Side chains at the interface between a nanobody and an L,D-transpeptidase

The target is an L,D-transpeptidase from Bacillota, or possibly one domain of it. The site considered here is a patch of strands, bordered by loops and a helix, where hydrophobic side chains lie among charged ones.

Target sequence: MTEEELQPGDATSHANPGTGALETVETEPEDSEDAQPDVPSTGLDAGGFEDLWIEVDVTEQLVRIMGGDQVIKEMIASTGKQGHETPLGTFEIQNRGEWFFSEKYQQGAKYWVSFRDWGLYLFHSVVMDRDGNVIQEEAEKLGQPASHGCVRLSIEDAKWIYDNVPEKTKVVIHK

Starting nanobody (VHH): DVQLQASGGGSVQAGGSLRLSCVASQNIFSDNLMGWYRQVPGSQRERVALINDSLPVYAGSVEGRFTISRDNAKNSIYLQMNNLKPEDSAVYYCRALDGRIYWGQGTQVTVSS

Backbone model:
């Protein structure tokens, strides 16, 4: 359960689960694909990638940015450790933010992007202290299961997802 | 299509060293992951080490004993394996990303007690 994982809580009313945040945490319409497609697309969308989706391979500790069957980008990741497993299944990208800090864990992260429960399960950077300094012991675990359920990435890779992957993009998480 | 050719396997006593090499048939962009996996018959292939233009990552079981390196001018990666243990015995496969994932044929490593 990611209740113990770093969450973007104090930046907002914190990932309060369920659906209560639809009208408050939804991004501007420009983040959804409700922009009118007045120009016929040949399979490209606002992200510039045809058939974009994210694959999370928990066994290999890799995130793959997919365009259809092509691997556009591959990122080293840390998913949930034993007893705190990242949920398996199919999800969609939800809300996001630039920073959060968890008082419970005394850890924060940059470039968080939620895929489940509106801020409870996230892609985000390697963890940092309150001042934004990387916690080296945790960063050294990148590539091994280490989180409380979220998907940790390098700062650069977390920013890439934050900048380039629109809301509602499919996320598939499997062993 | 990328072809990956691995070499350098062999038999060694426990505590010994081996160096694996893998050559790609074409240039692999430096930010694309290349690496080594290994497989014992009847088990799933497991990651040993990966590298791109950032720091490498290792499986916990080999950290401190194995070192991956990359020579982009030669389209090659290497795995220096020190302090080998019998549980390191496996077929070692080279892997590279170039639009999709490519695998080499493998090279056998056998570590005797």
């Amino acid at each position: 359960m990611t209740e113990e994982e770093l969450q973007p809580g104090d930046a907002t009313s914190h990932a309060n689960p369920g659906t209560g945040a639809l009208e408050t945490v939804e991004t501007e319409p420009e983040d959804s694909e409700d922009a009118q497609p007045d120009v016929p697309s040949t399979g490209l969308d606002a992200g510039g990638f045809e058939d974009l989706w994210i694959e999370v391979d928990v066994t290999e500790q890799l995130v793959r940015i997919m365009g259809g069957d092509q691997v556009i980008k591959e990122m080293i990741a840390s998913t949930g450790k034993q007893g705190h497993e990242t949920p398996l299944g199919t999800f969609e990208i939800q809300n996001r933010g630039e920073w959060f800090f968890s008082e419970k864990y005394q850890q924060g992260a940059k470039y968080w992007v939620s895929f489940r429960d509106w801020g409870l399960y996230l892609f985000h950077s390697v963890v940092m202290d309150r001042d934004g300094n990387v916690i080296q012991e945790e960063a050294e675990k990148l590539g091994q299961p280490a989180s409380h359920g979220c998907v940790r990435l390098s700062i650069e890779d977390a920013k890439w997802i934050y900048d380039n992957v629109p809301e509602k993009t499919k996320v598939v998480i499997h062993k | 299509d990328v072809q990956l050719q691995a070499s350098g396997g062999g038999s060694v006593q426990a505590g010994g060293s081996l160096r694996l090499s893998c050559v790609a048939s074409q240039n692999i962009f430096s930010d694309n992951l290349m690496g080594w996996y290994r497989q014992v018959p009847g088990s799933q292939r497991e990651r040993v080490a990966l590298i791109n233009d950032s720091l490498p990552v290792y499986a916990g079981s080999v950290e401190g004993r194995f070192t991956i390196s990359r020579d982009n001018a030669k389209n090659s990666i290497y795995l220096q394996m020190n302090n080998l243990k019998p549980e390191d015995s496996a077929v070692y496969y080279c892997r590279a990303l170039d639009g999709r994932i490519y695998w080499g044929q493998g090279t056998q490593v056998t570590v005797s007690s």

Numbering runs sequentially along each chain and follows no antibody scheme. All structures and outcomes are computed predictions, without experimental confirmation.

On the target, the strands supply L62, R64, V71 and the stretch from K73 to I76, the loops supply S41, T42, E60 and L142 to Q144, and the helix adds E156 and D157. Each variant is made from, and compared with, the best design so far, called the baseline.

According to the structural model, L33E greatly decreases binding. In the baseline, L33 of CDR1 rests against target E74 and I76, whereas the variant cannot be placed reliably. Glutamate probably gives up hydrophobic contact while bringing a negative charge next to another.

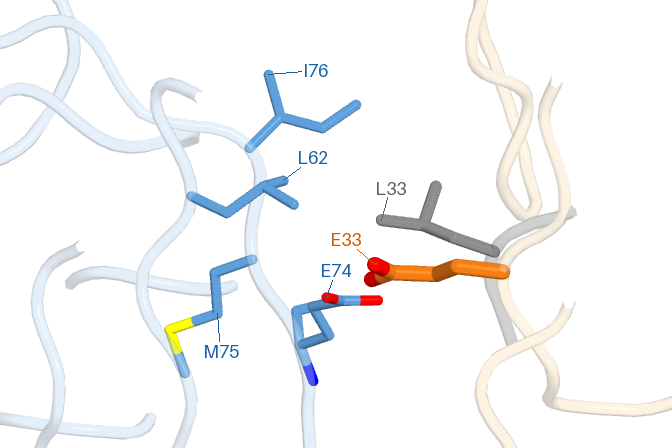
L33E laid onto the baseline pose near target L62, E74, M75 and I76, with the old side chain gray, the new one orange and target residues blue. Throughout, dashed lines are the polar contacts of just the one model drawn; the discussion ignores those that don't recur across predictions.

For D31S, the predicted result is a loss of binding relative to the baseline. D31 in CDR1 has no consistent target partner, and the variant's placement is uncertain, so the contacts do not explain the loss.

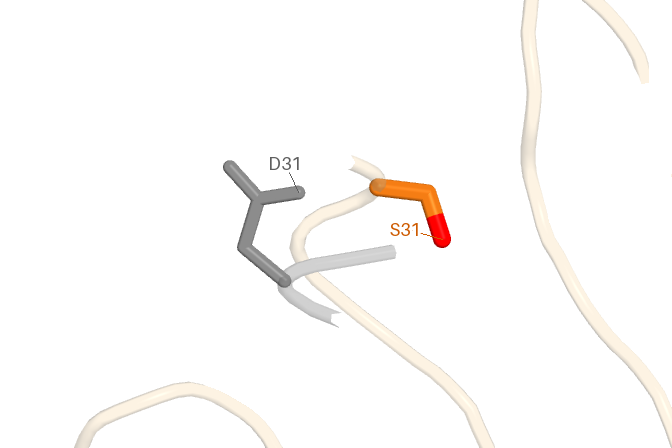
D31S, with no target residue near enough to draw.

The replacement L97M is predicted to enhance affinity. Leucine at this CDR3 position meets target V71, while methionine also reaches K73 and E74. Its longer, flexible side chain seems to follow the strand further. This variant becomes the baseline.

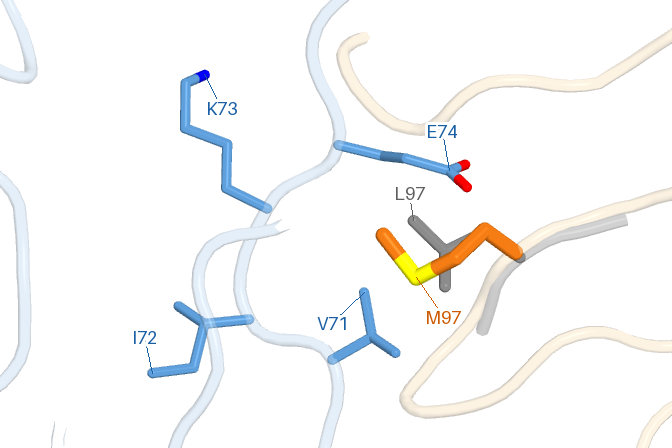
L97M beside target V71, I72, K73 and E74.

Here is what L33I, N52K and D53N do together: they raise predicted affinity. Binder I33 keeps the contacts with target E74 and I76. In CDR2, N52 has no steady partner, but K52 forms a hydrogen bond to the target's E74 backbone and a salt bridge with its D157. Position 53 stays unengaged, and binder V57 gains contact with target G143. Lysine suits this acidic area, though its share of the gain is not isolated. All three replacements carry forward.

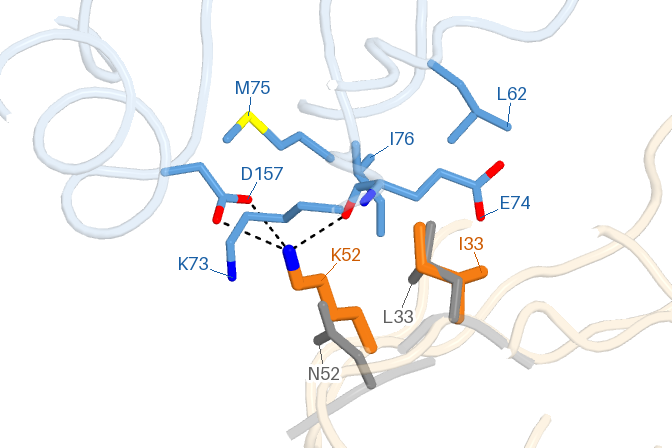
L33I and N52K with target L62, K73 to I76, and D157.

The K52Y form is predicted to grip the target far less tightly. With tyrosine in place of the lysine that engages target E74 and D157, the model finds no dependable arrangement. A bulky, neutral ring cannot form the salt bridge, which suggests that the charge, the slender shape or both matter here.

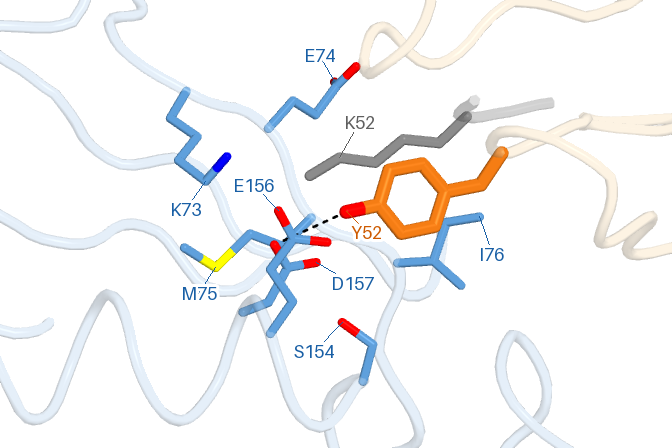
K52Y near target K73 to I76, S154, E156 and D157.

In the model, combining Y58P, R95Y and G99V appears to compromise binding severely. In the baseline, Y58 of CDR2 grazes target Q144. In CDR3, R95 forms a salt bridge with target E74 despite lying near the target's positive R64, and G99 shares a backbone hydrogen bond with target V71. The variant has no reliable placement. Lost charge pairing or backbone strain from proline or valine could each be responsible.

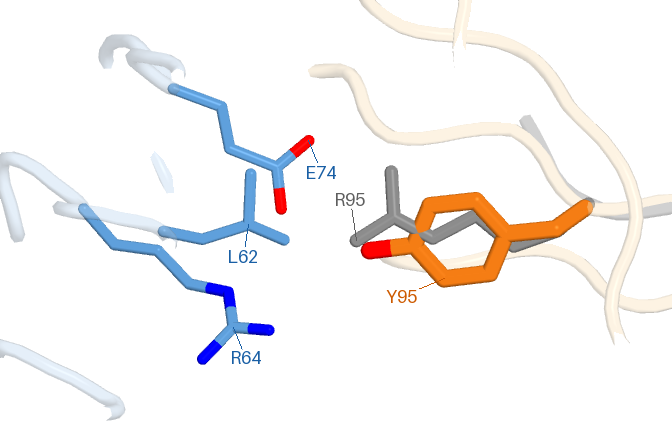
R95Y laid onto the baseline pose, with target L62, R64 and E74.

The model indicates that S54T, P56A and Y58F, all in CDR2, increase binding. Positions 54 and 56 make no lasting target contact before or after, and F58 brushes target Q144 as tyrosine does. Elsewhere, binder I33 gains target M75. A subtle adjustment of the loop is plausible, but the replaced residues' own contacts offer no explanation. The three join the baseline.

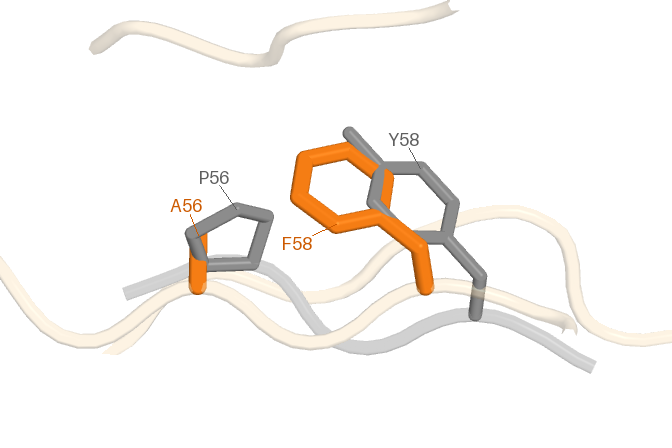
Y58F and P56A, with no target residue close enough to show.

For L55W with R95K and I101H, the computed result is a large loss of binding. L55 in CDR2 lies against target I76 and L142; tryptophan keeps L142 but trades I76 for V126, A139 and S154. Binder K95 loses the salt bridge to target E74 and only skims E60, while binder H101 turns a faint contact with target E74 into a hydrogen bond. Framework Y37 loses its hydrogen bond to target E60, and binder D31 no longer lies near the like charges of target E156 and D157. The new contacts apparently cannot repay the lost ones, although no single replacement can be blamed.

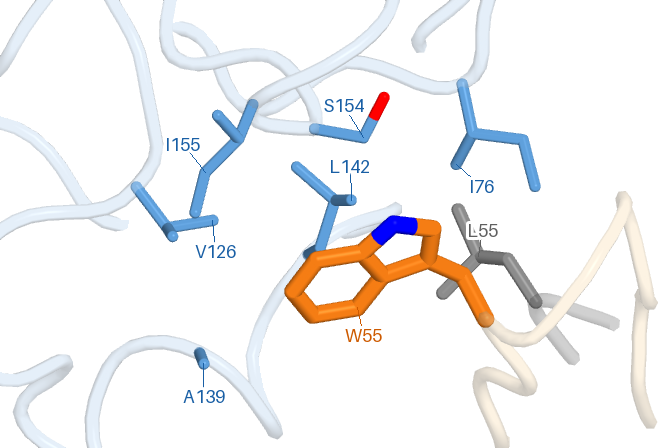
L55W among target I76, V126, A139, L142, S154 and I155.

D98Y is classed by the model as affinity-enhancing. Aspartate at this CDR3 position has no regular partner, whereas tyrosine leans on target T42. Binder M97 gives up target K73, and binder D31 is no longer close to target E156 and D157. Added packing and reduced repulsion may both help, and Y98 enters the baseline.

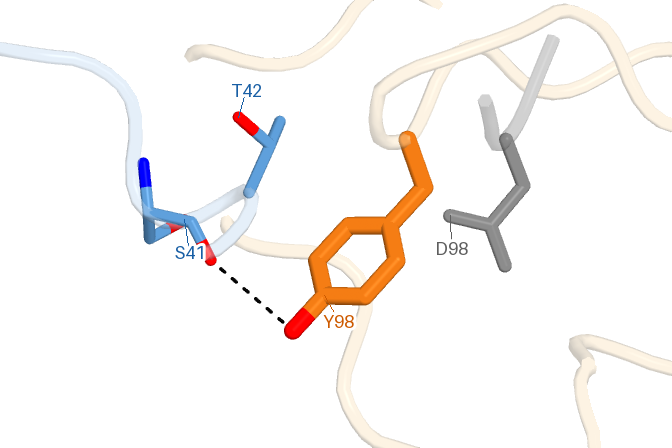
D98Y beside target S41 and T42.

Taken together, I33M, K52T and Y98R sharply lower predicted affinity. Binder M33 adds target L62 to the contacts of isoleucine, but T52 exchanges lysine's hydrogen bond and salt bridge for contact with target I76, and R98 lets go of target T42. The binder shifts, and its L55 leaves target L142. The losses at positions 52 and 98 are both plausible causes.

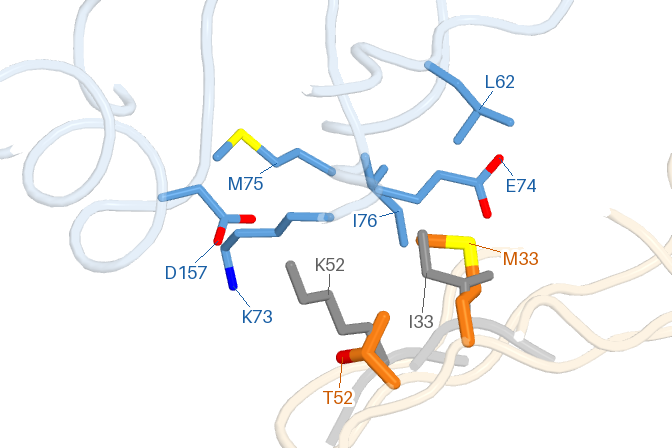
I33M and K52T with target L62, K73 to I76, and D157.

The Y98T form is expected to hold the target much less tightly. Threonine fails to keep the contact with target T42, and the backbone hydrogen bond between binder G99 and target V71 also disappears. The aromatic ring may therefore steady the neighbouring backbone as well as make its own contact.

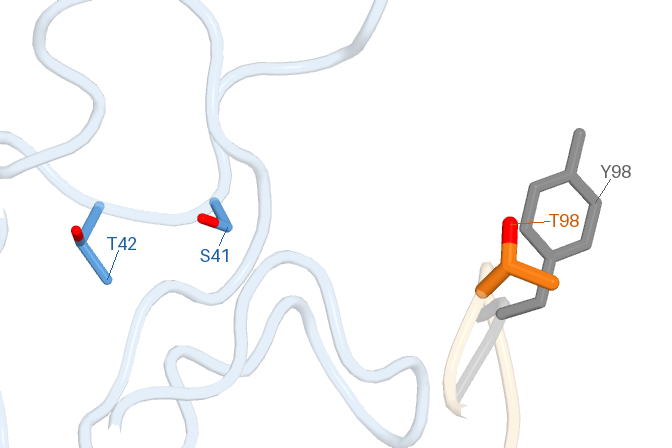
Y98T beside target S41 and T42.

By prediction, F29P, K52T and M97L together appear to weaken binding. F29 in CDR1 sits against target S41, which proline does not engage. Binder T52 again meets target I76 in place of lysine's polar partners, and L97 keeps target V71 but loses E74. The binder moves, bringing its L50 against target I76. Each replacement removes an interaction, so the cost may be shared.

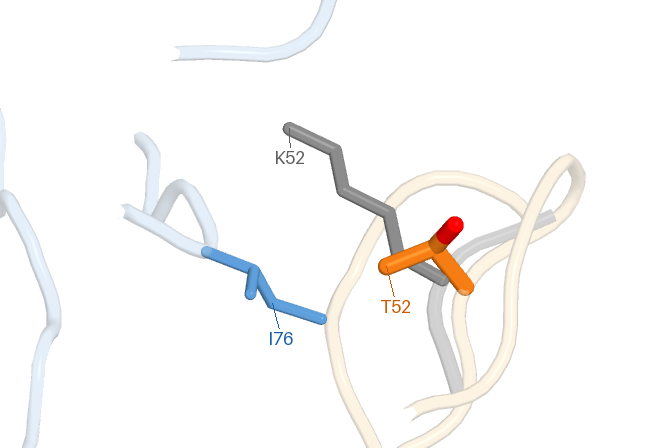
K52T near target I76, with the baseline binder laid onto the new pose.

According to the model, N32W, I33S and R95L together decrease binding greatly. In the baseline, N32 of CDR1 lightly contacts target S41 and T42, I33 covers target E74, M75 and I76, and R95 pairs with target E74. The variant cannot be positioned with confidence. Lost hydrophobic surface, lost charge and added bulk are all possible reasons.

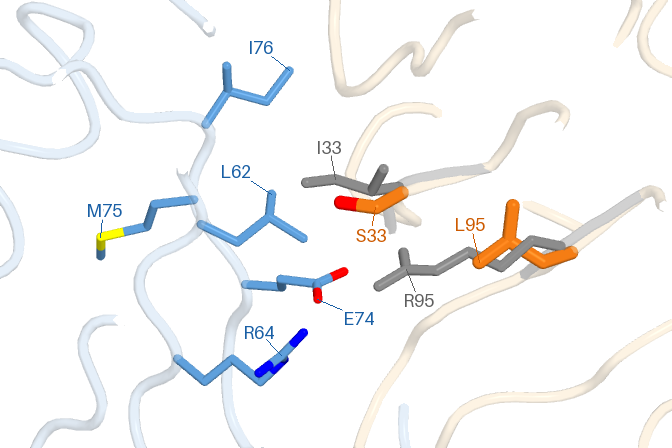
I33S and R95L laid onto the baseline pose, with target L62, R64 and E74 to I76.

For R95G alone, the result is a large predicted loss of binding. Glycine cannot replace the salt bridge to target E74, and the binder changes position. Its Y37 loses the hydrogen bond to target E60, and its M97 and G99 both release target V71, although its V57 gains target L142. Arginine thus seems to anchor the wider interface, outweighing any repulsion from target R64.

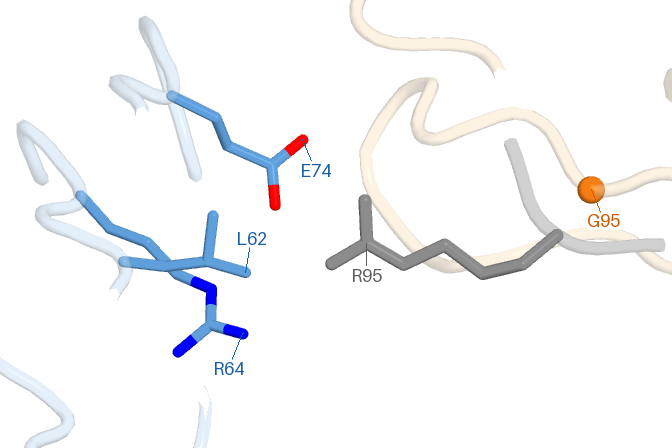
R95G with target L62, R64 and E74.

D31T is predicted to reduce affinity. In this baseline, binder D31 makes glancing contact with target S41 and K73, and threonine has no steady partner. A weak attraction to that lysine could explain why both serine and threonine fare worse than aspartate, but the contacts are thin evidence.

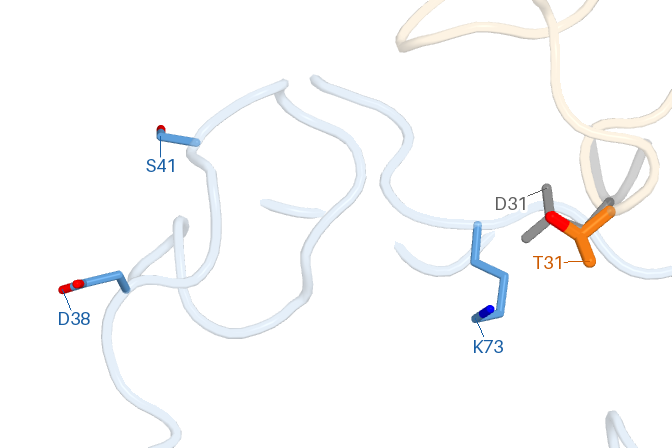
D31T near target D38, S41 and K73.

The best design overall carries L33I, N52K, D53N, S54T, P56A, Y58F, L97M and D98Y. It is predicted to bind far better than the starting nanobody, and its interface is modelled with confidence.

Final sequence: DVQLQASGGGSVQAGGSLRLSCVASQNIFSDNIMGWYRQVPGSQRERVALIKNTLAVFAGSVEGRFTISRDNAKNSIYLQMNNLKPEDSAVYYCRAMYGRIYWGQGTQVTVSS

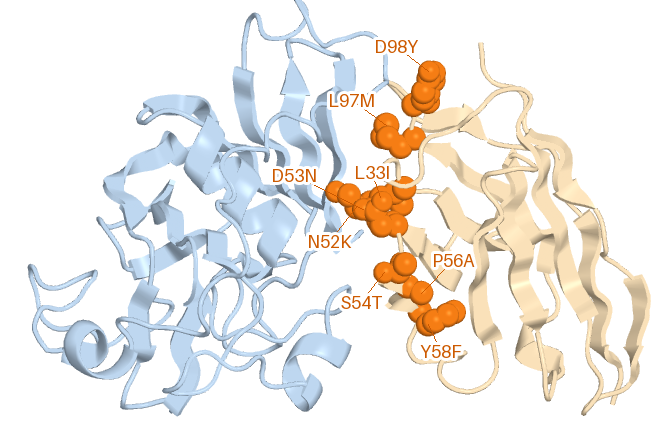
The final complex, with the target pale blue, the binder pale orange and side chains that differ from the start as orange spheres.

Against this target, the predictions favor long, positive side chains at two binder positions: arginine at 95 for target E74, and lysine at 52 for target D157 and the E74 backbone. They also favor hydrophobic cover over the strands, with binder I33, L55 and V57 around target I76, binder L50 on target L62, and binder M97 along target V71 and E74. At the edge, an aromatic binder residue suits position 98 against target T42, and perhaps position 29 against target S41. The favored pose retains hydrogen bonds from binder G99 to target V71, from framework Y37 to target E60, and from framework R47 to the backbone of target E60 and G143.

The predictions disfavor glutamate at binder position 33, tyrosine at 52, threonine at 98, and serine or threonine in place of D31. They also argue against giving up R95, since every variant lacking it is predicted to bind far worse.